Reading a minibinder's interface with an N-acetyltransferase

The target is an N-acetyltransferase from Gammaproteobacteria, possibly one domain of a larger protein. Its site spans a helical region rich in aromatic side chains, neighbouring strands and loops.

Target sequence: MIRPYHPTDSDALLDLWLRASLQAHDFVPETFWYEQLPAMRELYLPQAETLVLEEQGQVLGFASLHEQRLAALFVSPDAQGRGLGSQLLDETKRRRNRLELGVYRANTRAVAFYRAGGFVTLDETRDPHTGQPELTMCWSRQ

Starting binder, 74 residues: MKSKIEVFLELQRAMIGLFEELLEEGVDPEELRKEGKAEFKGYEDNLEVRIYFKDRTFIFEFKDGELEVKYEEN

Folding the sequences together gives this model.
Amino acid sequence: MIRPYHPTDSDALLDLWLRASLQAHDFVPETFWYEQLPAMRELYLPQAETLVLEEQGQVLGFASLHEQRLAALFVSPDAQGRGLGSQLLDETKRRRNRLELGVYRANTRAVAFYRAGGFVTLDETRDPHTGQPELTMCWSRQ
Amino acid sequence: MKSKIEVFLELQRAMIGLFEELLEEGVDPEELRKEGKAEFKGYEDNLEVRIYFKDRTFIFEFKDGELEVKYEEN
């Protein structure tokens, strides 16, 4: 079931975000993620439009929108490979006529996921601080 | 004018990009994960993040709508 975020979801959602981030970026210092928790709880969650995917009271994924931007899409590491990411993405499309996101080119799995979801690359730039190529991808309702 | 969410997301991306750049320089991923440190110093009008690894310090500042990155050694 996909439903709107409610403040009582914050602990479960942030736990999922933390676990998914630590697993996906296992070279990143752990303090980087832990130090972001106050901002996620107090800045991000109150201002983003967040959709929660749950089964039997357990949060298994979420997606966040801010204006026309898909700011986040996460699926629990324990629930991947079940099409939950695509279900979340489809729900975000029901809420916007256009979605935009940034993703590093090196993240080929995410790029492939969004392309399969109907996103196209609008632009590729190099991050002026890191030199890493980043794609701007967009989806628009026809 | 960027929202606080957009600033937060831009800083997050830039810092992840820094970690990836360090890997490209040949830094050991496990050493980076275990010995790297991040410190967030958030203020009403200014957000600063410091990344420490060995004798290197990277300082990310968002001021007046622009992201600046500074490097220090020792």

All structures and binding outcomes here are computed rather than measured. Each candidate edits the current lead, the best binder so far, and is compared with it.

The first candidate has leucine in place of Ile16, which packs against target His25, Phe32 and Trp33, and phenylalanine in place of Pro29, which grazes target Phe27. Does it qualify as an improvement?

Result: No, predicted binding goes down. Phe29 gains packing on target Asp26 and Phe27, but Leu16 loses His25, perhaps because its branching fits less well.

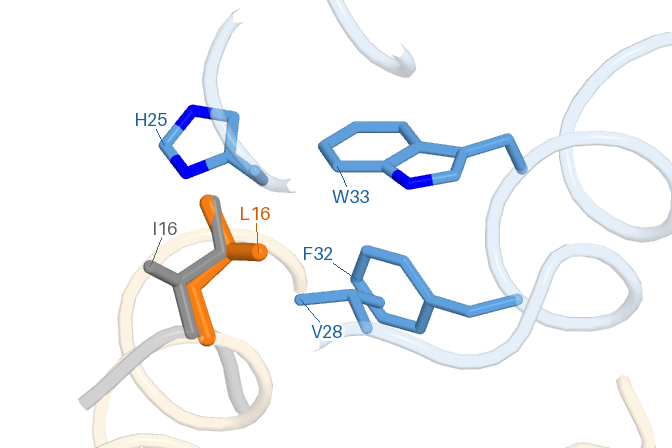
Leucine in place of Ile16 near target His25, Phe32 and Trp33, with the old side chain gray, the new orange and target residues blue. These views use one predicted model apiece and draw its polar contacts as dashes; the text goes by what most predictions agree on, which may be fewer bonds.

Next, glycine replaces Arg13, which salt-bridges target Glu134; aspartate replaces Met15, which lies against target Phe32; and asparagine replaces Glu20, against target Phe27. Does this outperform the current lead?

Result: No, it is predicted to underperform badly, with no reliable binding position. Losing the salt bridge and putting charge against an aromatic ring are both plausible causes.

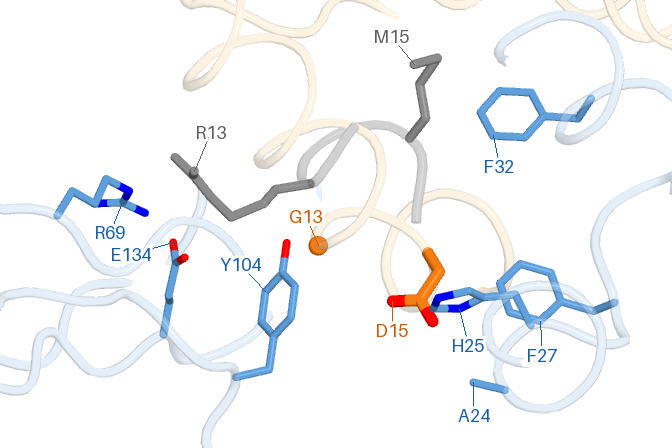
Glycine in place of Arg13 and aspartate in place of Met15, near target Phe32 and Glu134.

Take asparagine in place of Ile16, from that aromatic cluster, and threonine in place of Tyr71, which hydrogen-bonds to target His129's backbone. Stronger or weaker?

Result: Weaker, by prediction. Polar Asn16 keeps only target Phe32, and Thr71 seems too short to reach its partner.

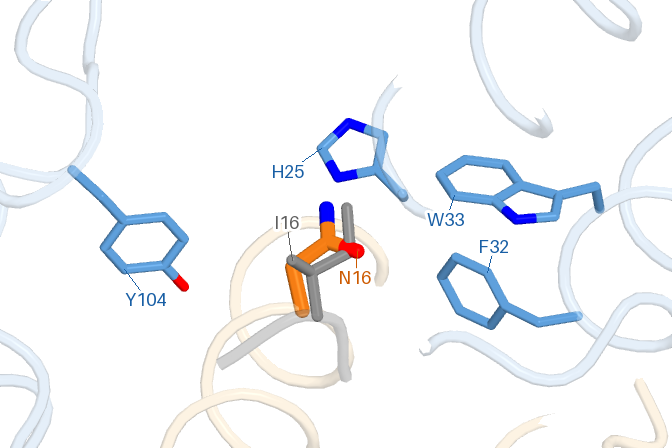
Asparagine in place of Ile16, near target His25, Phe32 and Trp33.

Proline replaces Glu6, against target His66; phenylalanine replaces Leu23, against target Phe27; and aspartate replaces Glu39, which brushes target Glu35. How does affinity change?

Result: Predicted affinity drops sharply, and no dependable complex emerges. Proline may disrupt the binder's first helix, which supplies much of the interface.

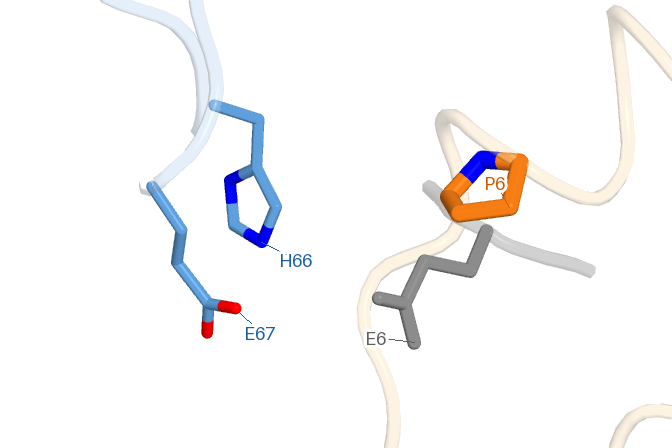
Proline in place of Glu6, near target His66 and Glu67.

Now methionine replaces salt-bridging Arg13, phenylalanine replaces Met15 beside target Phe32, and alanine replaces Phe40, which covers target Phe32, Glu35 and Gln36. How does this compare with the current lead?

Result: It falls far short in the prediction, its placement uncertain. Removing both a charge pair and a broad ring probably costs too much.

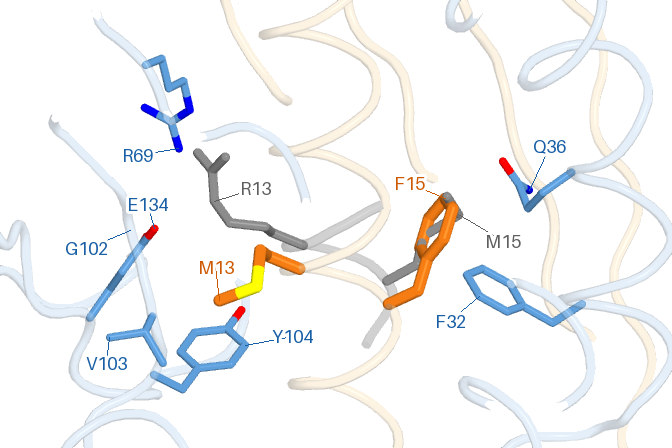
Methionine in place of Arg13 and phenylalanine in place of Met15, near target Phe32 and Glu134.

Methionine replaces Leu23, against target Phe27. Lysine replaces Arg33, which contacts target Asp26 and Phe27 and salt-bridges Glu30. Serine replaces Ala38, which touches target Phe32 and makes a backbone hydrogen bond to Thr31. Is this an improvement?

Result: No, modelled binding declines. Met23 keeps its contact and Ser38 trades target Thr31 for Glu35, but Lys33 only skims the loop, perhaps missing arginine's broad, hydrogen-bonding tip.

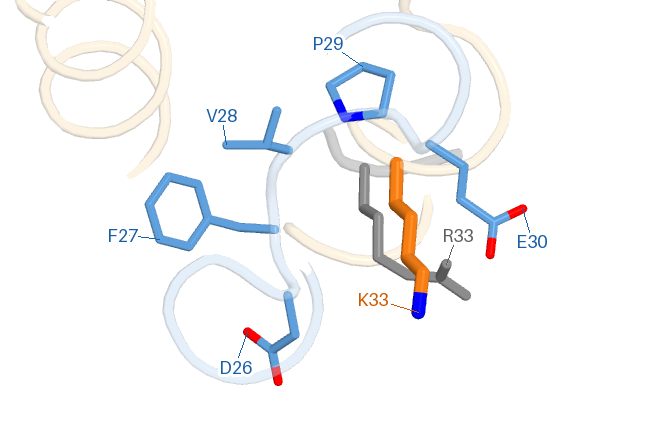
Lysine in place of Arg33, near target Asp26, Phe27 and Glu30.

Consider alanine in place of Gly17, which grazes target Tyr104, Thr130 and Gln132, and phenylalanine in place of Leu18, which grazes Thr130. Does this beat the current lead?

Result: Yes, it is predicted to, and both edits carry forward. Neither makes substantial contact, so the interface does not explain the gain. Alanine may steady the helix better than flexible glycine.

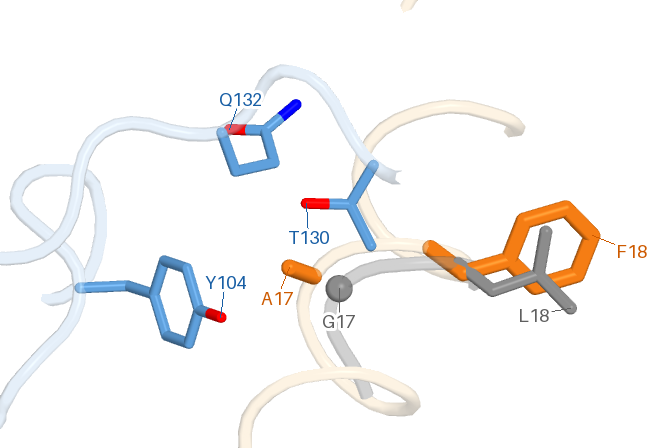
Alanine in place of Gly17 and phenylalanine in place of Leu18, near target Tyr104, Thr130 and Gln132.

Asparagine replaces Gln12, which touches target Phe32 and Trp33 and hydrogen-bonds to Gln36. Tryptophan replaces Phe40, over target Phe32, Glu35 and Gln36. Is binding stronger or weaker?

Result: The prediction is weaker. Trp40 keeps the packing, its hydrogen bond moving from target Glu35 to Phe32's backbone. Shorter Asn12 holds Gln36 but loses Trp33, a possible cause.

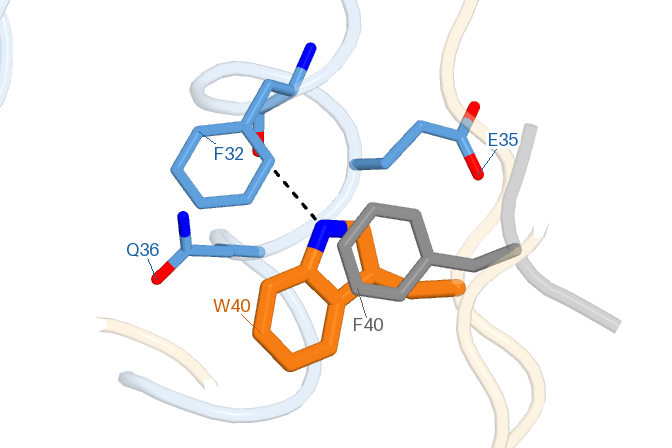
Tryptophan in place of Phe40, near target Phe32, Glu35 and Gln36.

Histidine replaces Phe19, which rests on target Phe27, Val28, Pro29 and Phe32. Serine replaces Glu21, which has no steady contact, and tryptophan replaces Lys37, which brushes target Pro29 and Thr31. What happens to affinity?

Result: It probably falls, by computation. Trp37 packs against target Thr31, but His19 loses Phe32, suggesting that a smaller, polar ring suits this greasy patch less well.

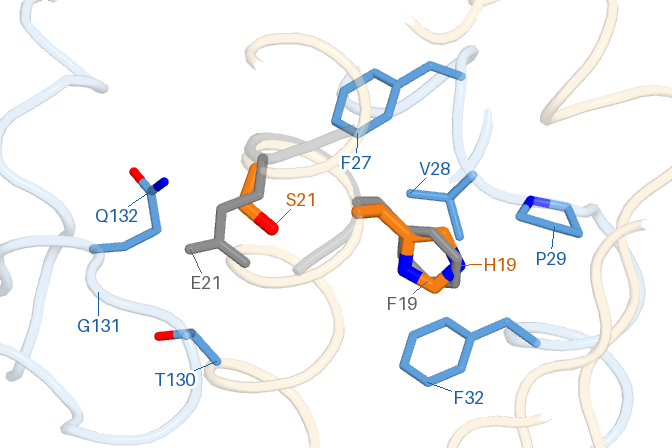
Histidine in place of Phe19 and serine in place of Glu21, near target Phe27, Phe32 and Thr130.

Try glutamine in place of both Ile5, which nestles among target Tyr44, Gln47, Ala48 and His66, and Ala38, against target Thr31 and Phe32. How does this measure up?

Result: Its predicted binding falls far short, with no trustworthy docking. Glutamine may be too polar at 5, too long at 38, or both.

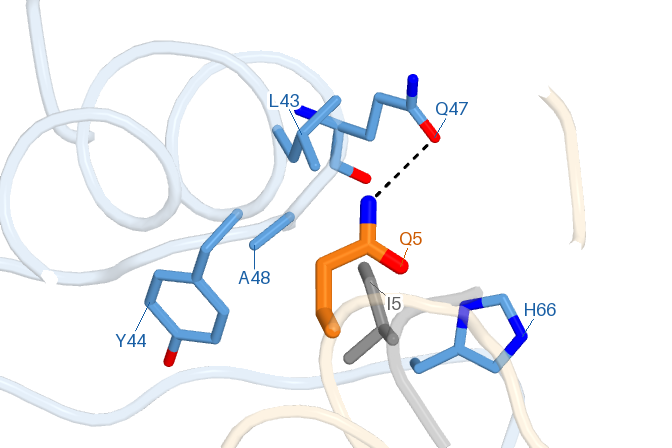
Glutamine in place of Ile5, near target Tyr44, Ala48 and His66.

Valine replaces Ala17, which grazes target Thr130, and tryptophan again replaces Phe40 over target Phe32, Glu35 and Gln36. Does this count as progress?

Result: No, predicted binding is flat, although Val17 packs against target Tyr104, Thr130 and Gln132. Trp40 sits as before, so either it is tolerated and Asn12 caused the earlier loss, or valine offsets it.

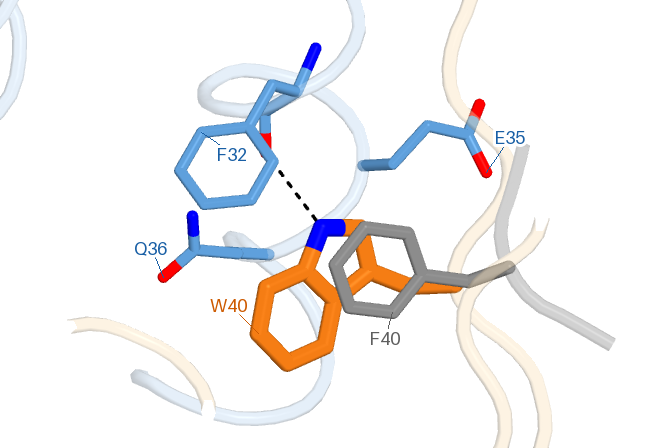
Tryptophan in place of Phe40, beside target Phe32, Glu35 and Gln36.

Leucine replaces Pro29, which skims target Asp26 and Phe27, and glutamate replaces Ala38, against target Thr31 and Phe32. Does this outperform the current lead?

Result: No, it is modelled as far weaker. Leu29 packs on target Phe27, but Glu38 exchanges both partners for target Pro29, again suggesting little room at 38.

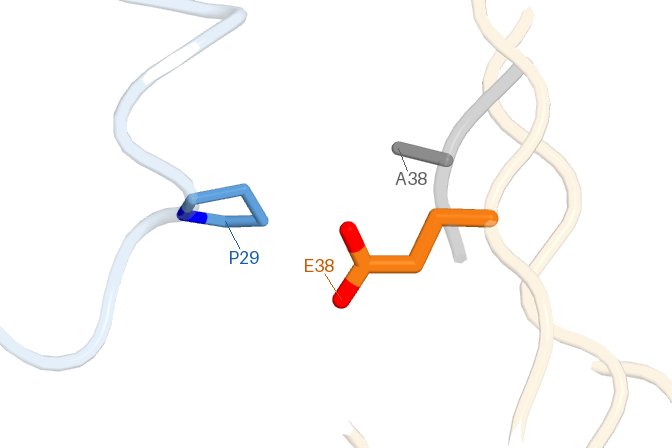
Glutamate in place of Ala38 near target Pro29, with the old binder laid onto the new pose.

Methionine replaces Ile16, now against target His25 and Trp33, and leucine replaces Glu20, against target Phe27. Is this a stronger or weaker binder?

Result: Neither; the prediction is about level. Met16 adds target Val28 and Phe32, and Leu20 adds Tyr104 and Gln132, without evident benefit. Unlike leucine and asparagine at 16, methionine retains His25, which may matter.

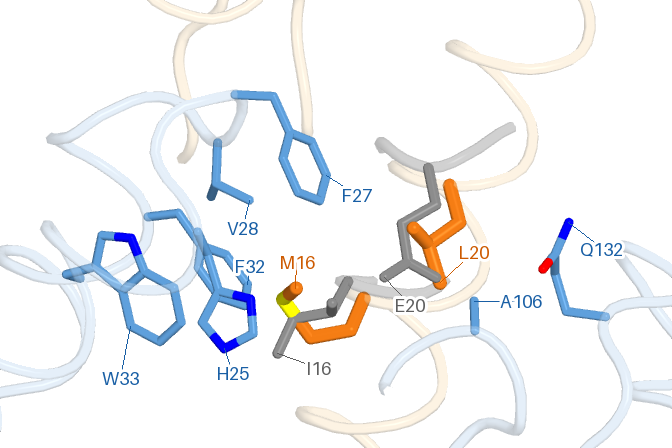
Methionine in place of Ile16 and leucine in place of Glu20, near target His25, Phe27 and Trp33.

Valine replaces Glu21 and leucine replaces Glu68, neither in steady contact. Leucine also replaces Arg33, partner of target Asp26, Phe27 and Glu30. How does affinity respond?

Result: Computed affinity falls steeply. Leu33 touches only target Pro29, and binder Ala38 loses its contacts. With the lysine result, this suggests that arginine helps seat this edge.

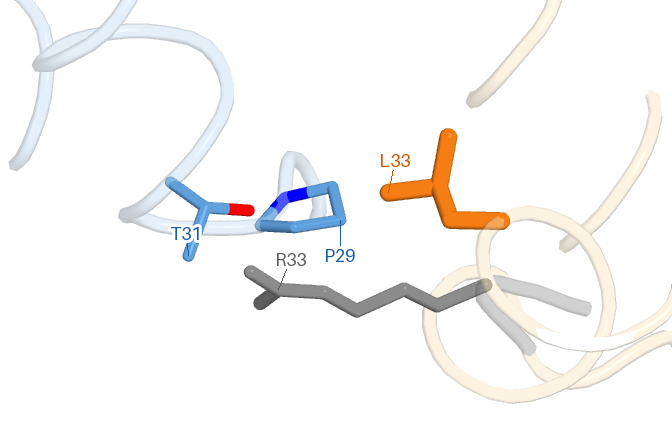
Leucine in place of Arg33 near target Pro29 and Thr31, with the old binder laid onto the new pose.

Phenylalanine replaces Ile5, among target Tyr44, Gln47, Ala48 and His66. Serine replaces Met15, against target Phe32, and alanine replaces Gly36, which brushes target Pro29 and Thr31. How does this compare?

Result: It outperforms the current lead in the prediction, and all three edits carry forward. Phe5 also reaches target Ala71, Ser15 keeps Phe32, and Ala36 packs on Pro29. A snugger fit may explain the gain, though no edit can be credited alone.

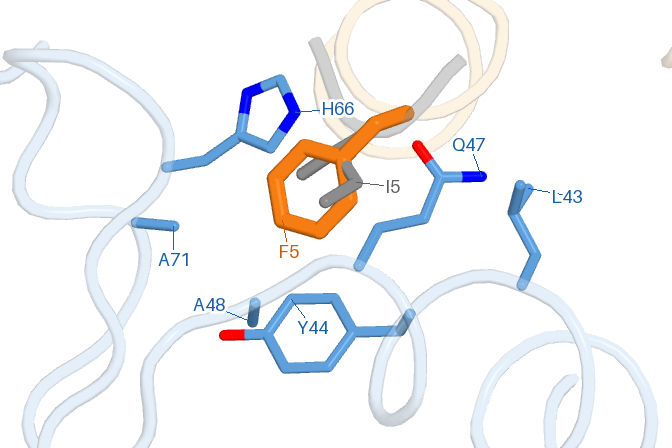
Phenylalanine in place of Ile5, near target Tyr44, His66 and Ala71.

Tyrosine replaces Phe5 in that pocket, leucine replaces Ala14, which grazes target Tyr104, Asp127 and Thr130, and glutamate replaces Phe19, on the patch around target Phe27. Does this qualify as better?

Result: No, predicted binding plunges, and the binder finds no convincing position. Charge on the hydrophobic patch is a likely cause, though added bulk at 5 or 14 could contribute.

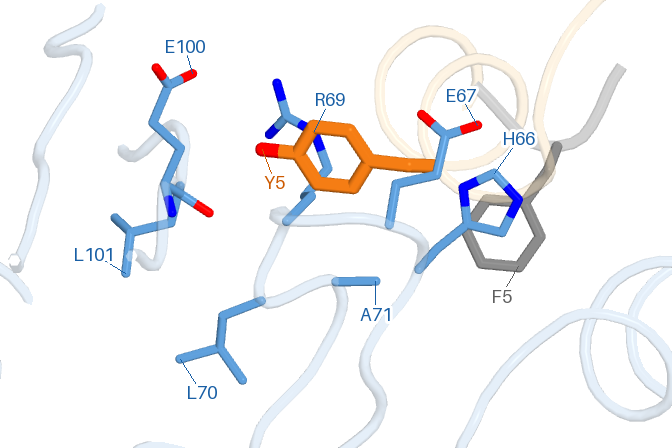
Tyrosine in place of Phe5 near target His66 and Ala71, with the variant laid onto the earlier design's pose.

Lysine replaces both Phe5, beside target Tyr44, and Glu20, against target Phe27, while phenylalanine replaces Ala36, against target Pro29. Does this surpass the current lead?

Result: No, it is predicted to be far weaker, with no reliable arrangement. Burying charge at 5 or crowding 36 could each explain it.

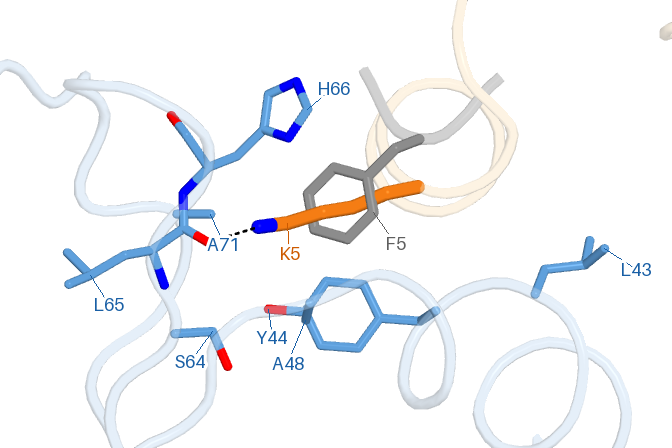
Lysine in place of Phe5, near target Tyr44, His66 and Ala71.

The best design overall carries Phe5, Ser15, Ala17, Phe18 and Ala36, and is predicted to bind far better than the start, with a confidently modelled interface.

Final sequence: MKSKFEVFLELQRASIAFFEELLEEGVDPEELRKEAKAEFKGYEDNLEVRIYFKDRTFIFEFKDGELEVKYEEN

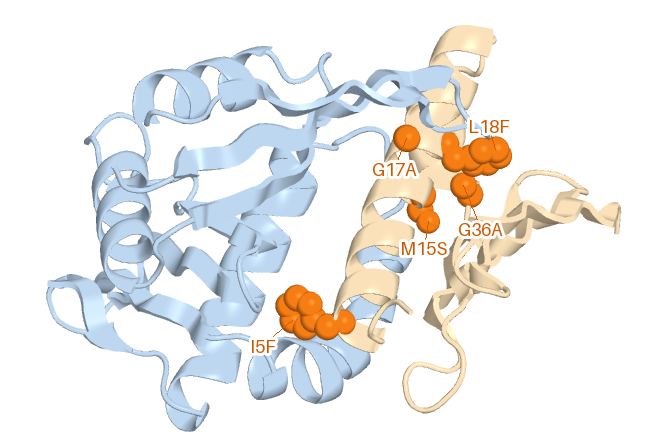
The final complex, target pale blue and binder pale orange, with side chains that differ from the start as orange spheres.

Because edits came in groups, preferences at single positions remain inferences. The predictions favor an intact first helix with a hydrophobic face: phenylalanine at 5 beside target Tyr44, isoleucine or methionine at 16 against His25 and Trp33, and phenylalanine at 19 over the Phe27 loop. They favor keeping Gln12 for target Gln36, Arg13 for target Glu134 and Arg33 beside target Phe27, along with an aromatic ring at 40 and small residues at 15, 17, 36 and 38. They disfavor proline within the helix, polar or charged replacements at 5, 16 and 19, and long side chains at 38. Extra contacts alone do not ensure better predicted binding.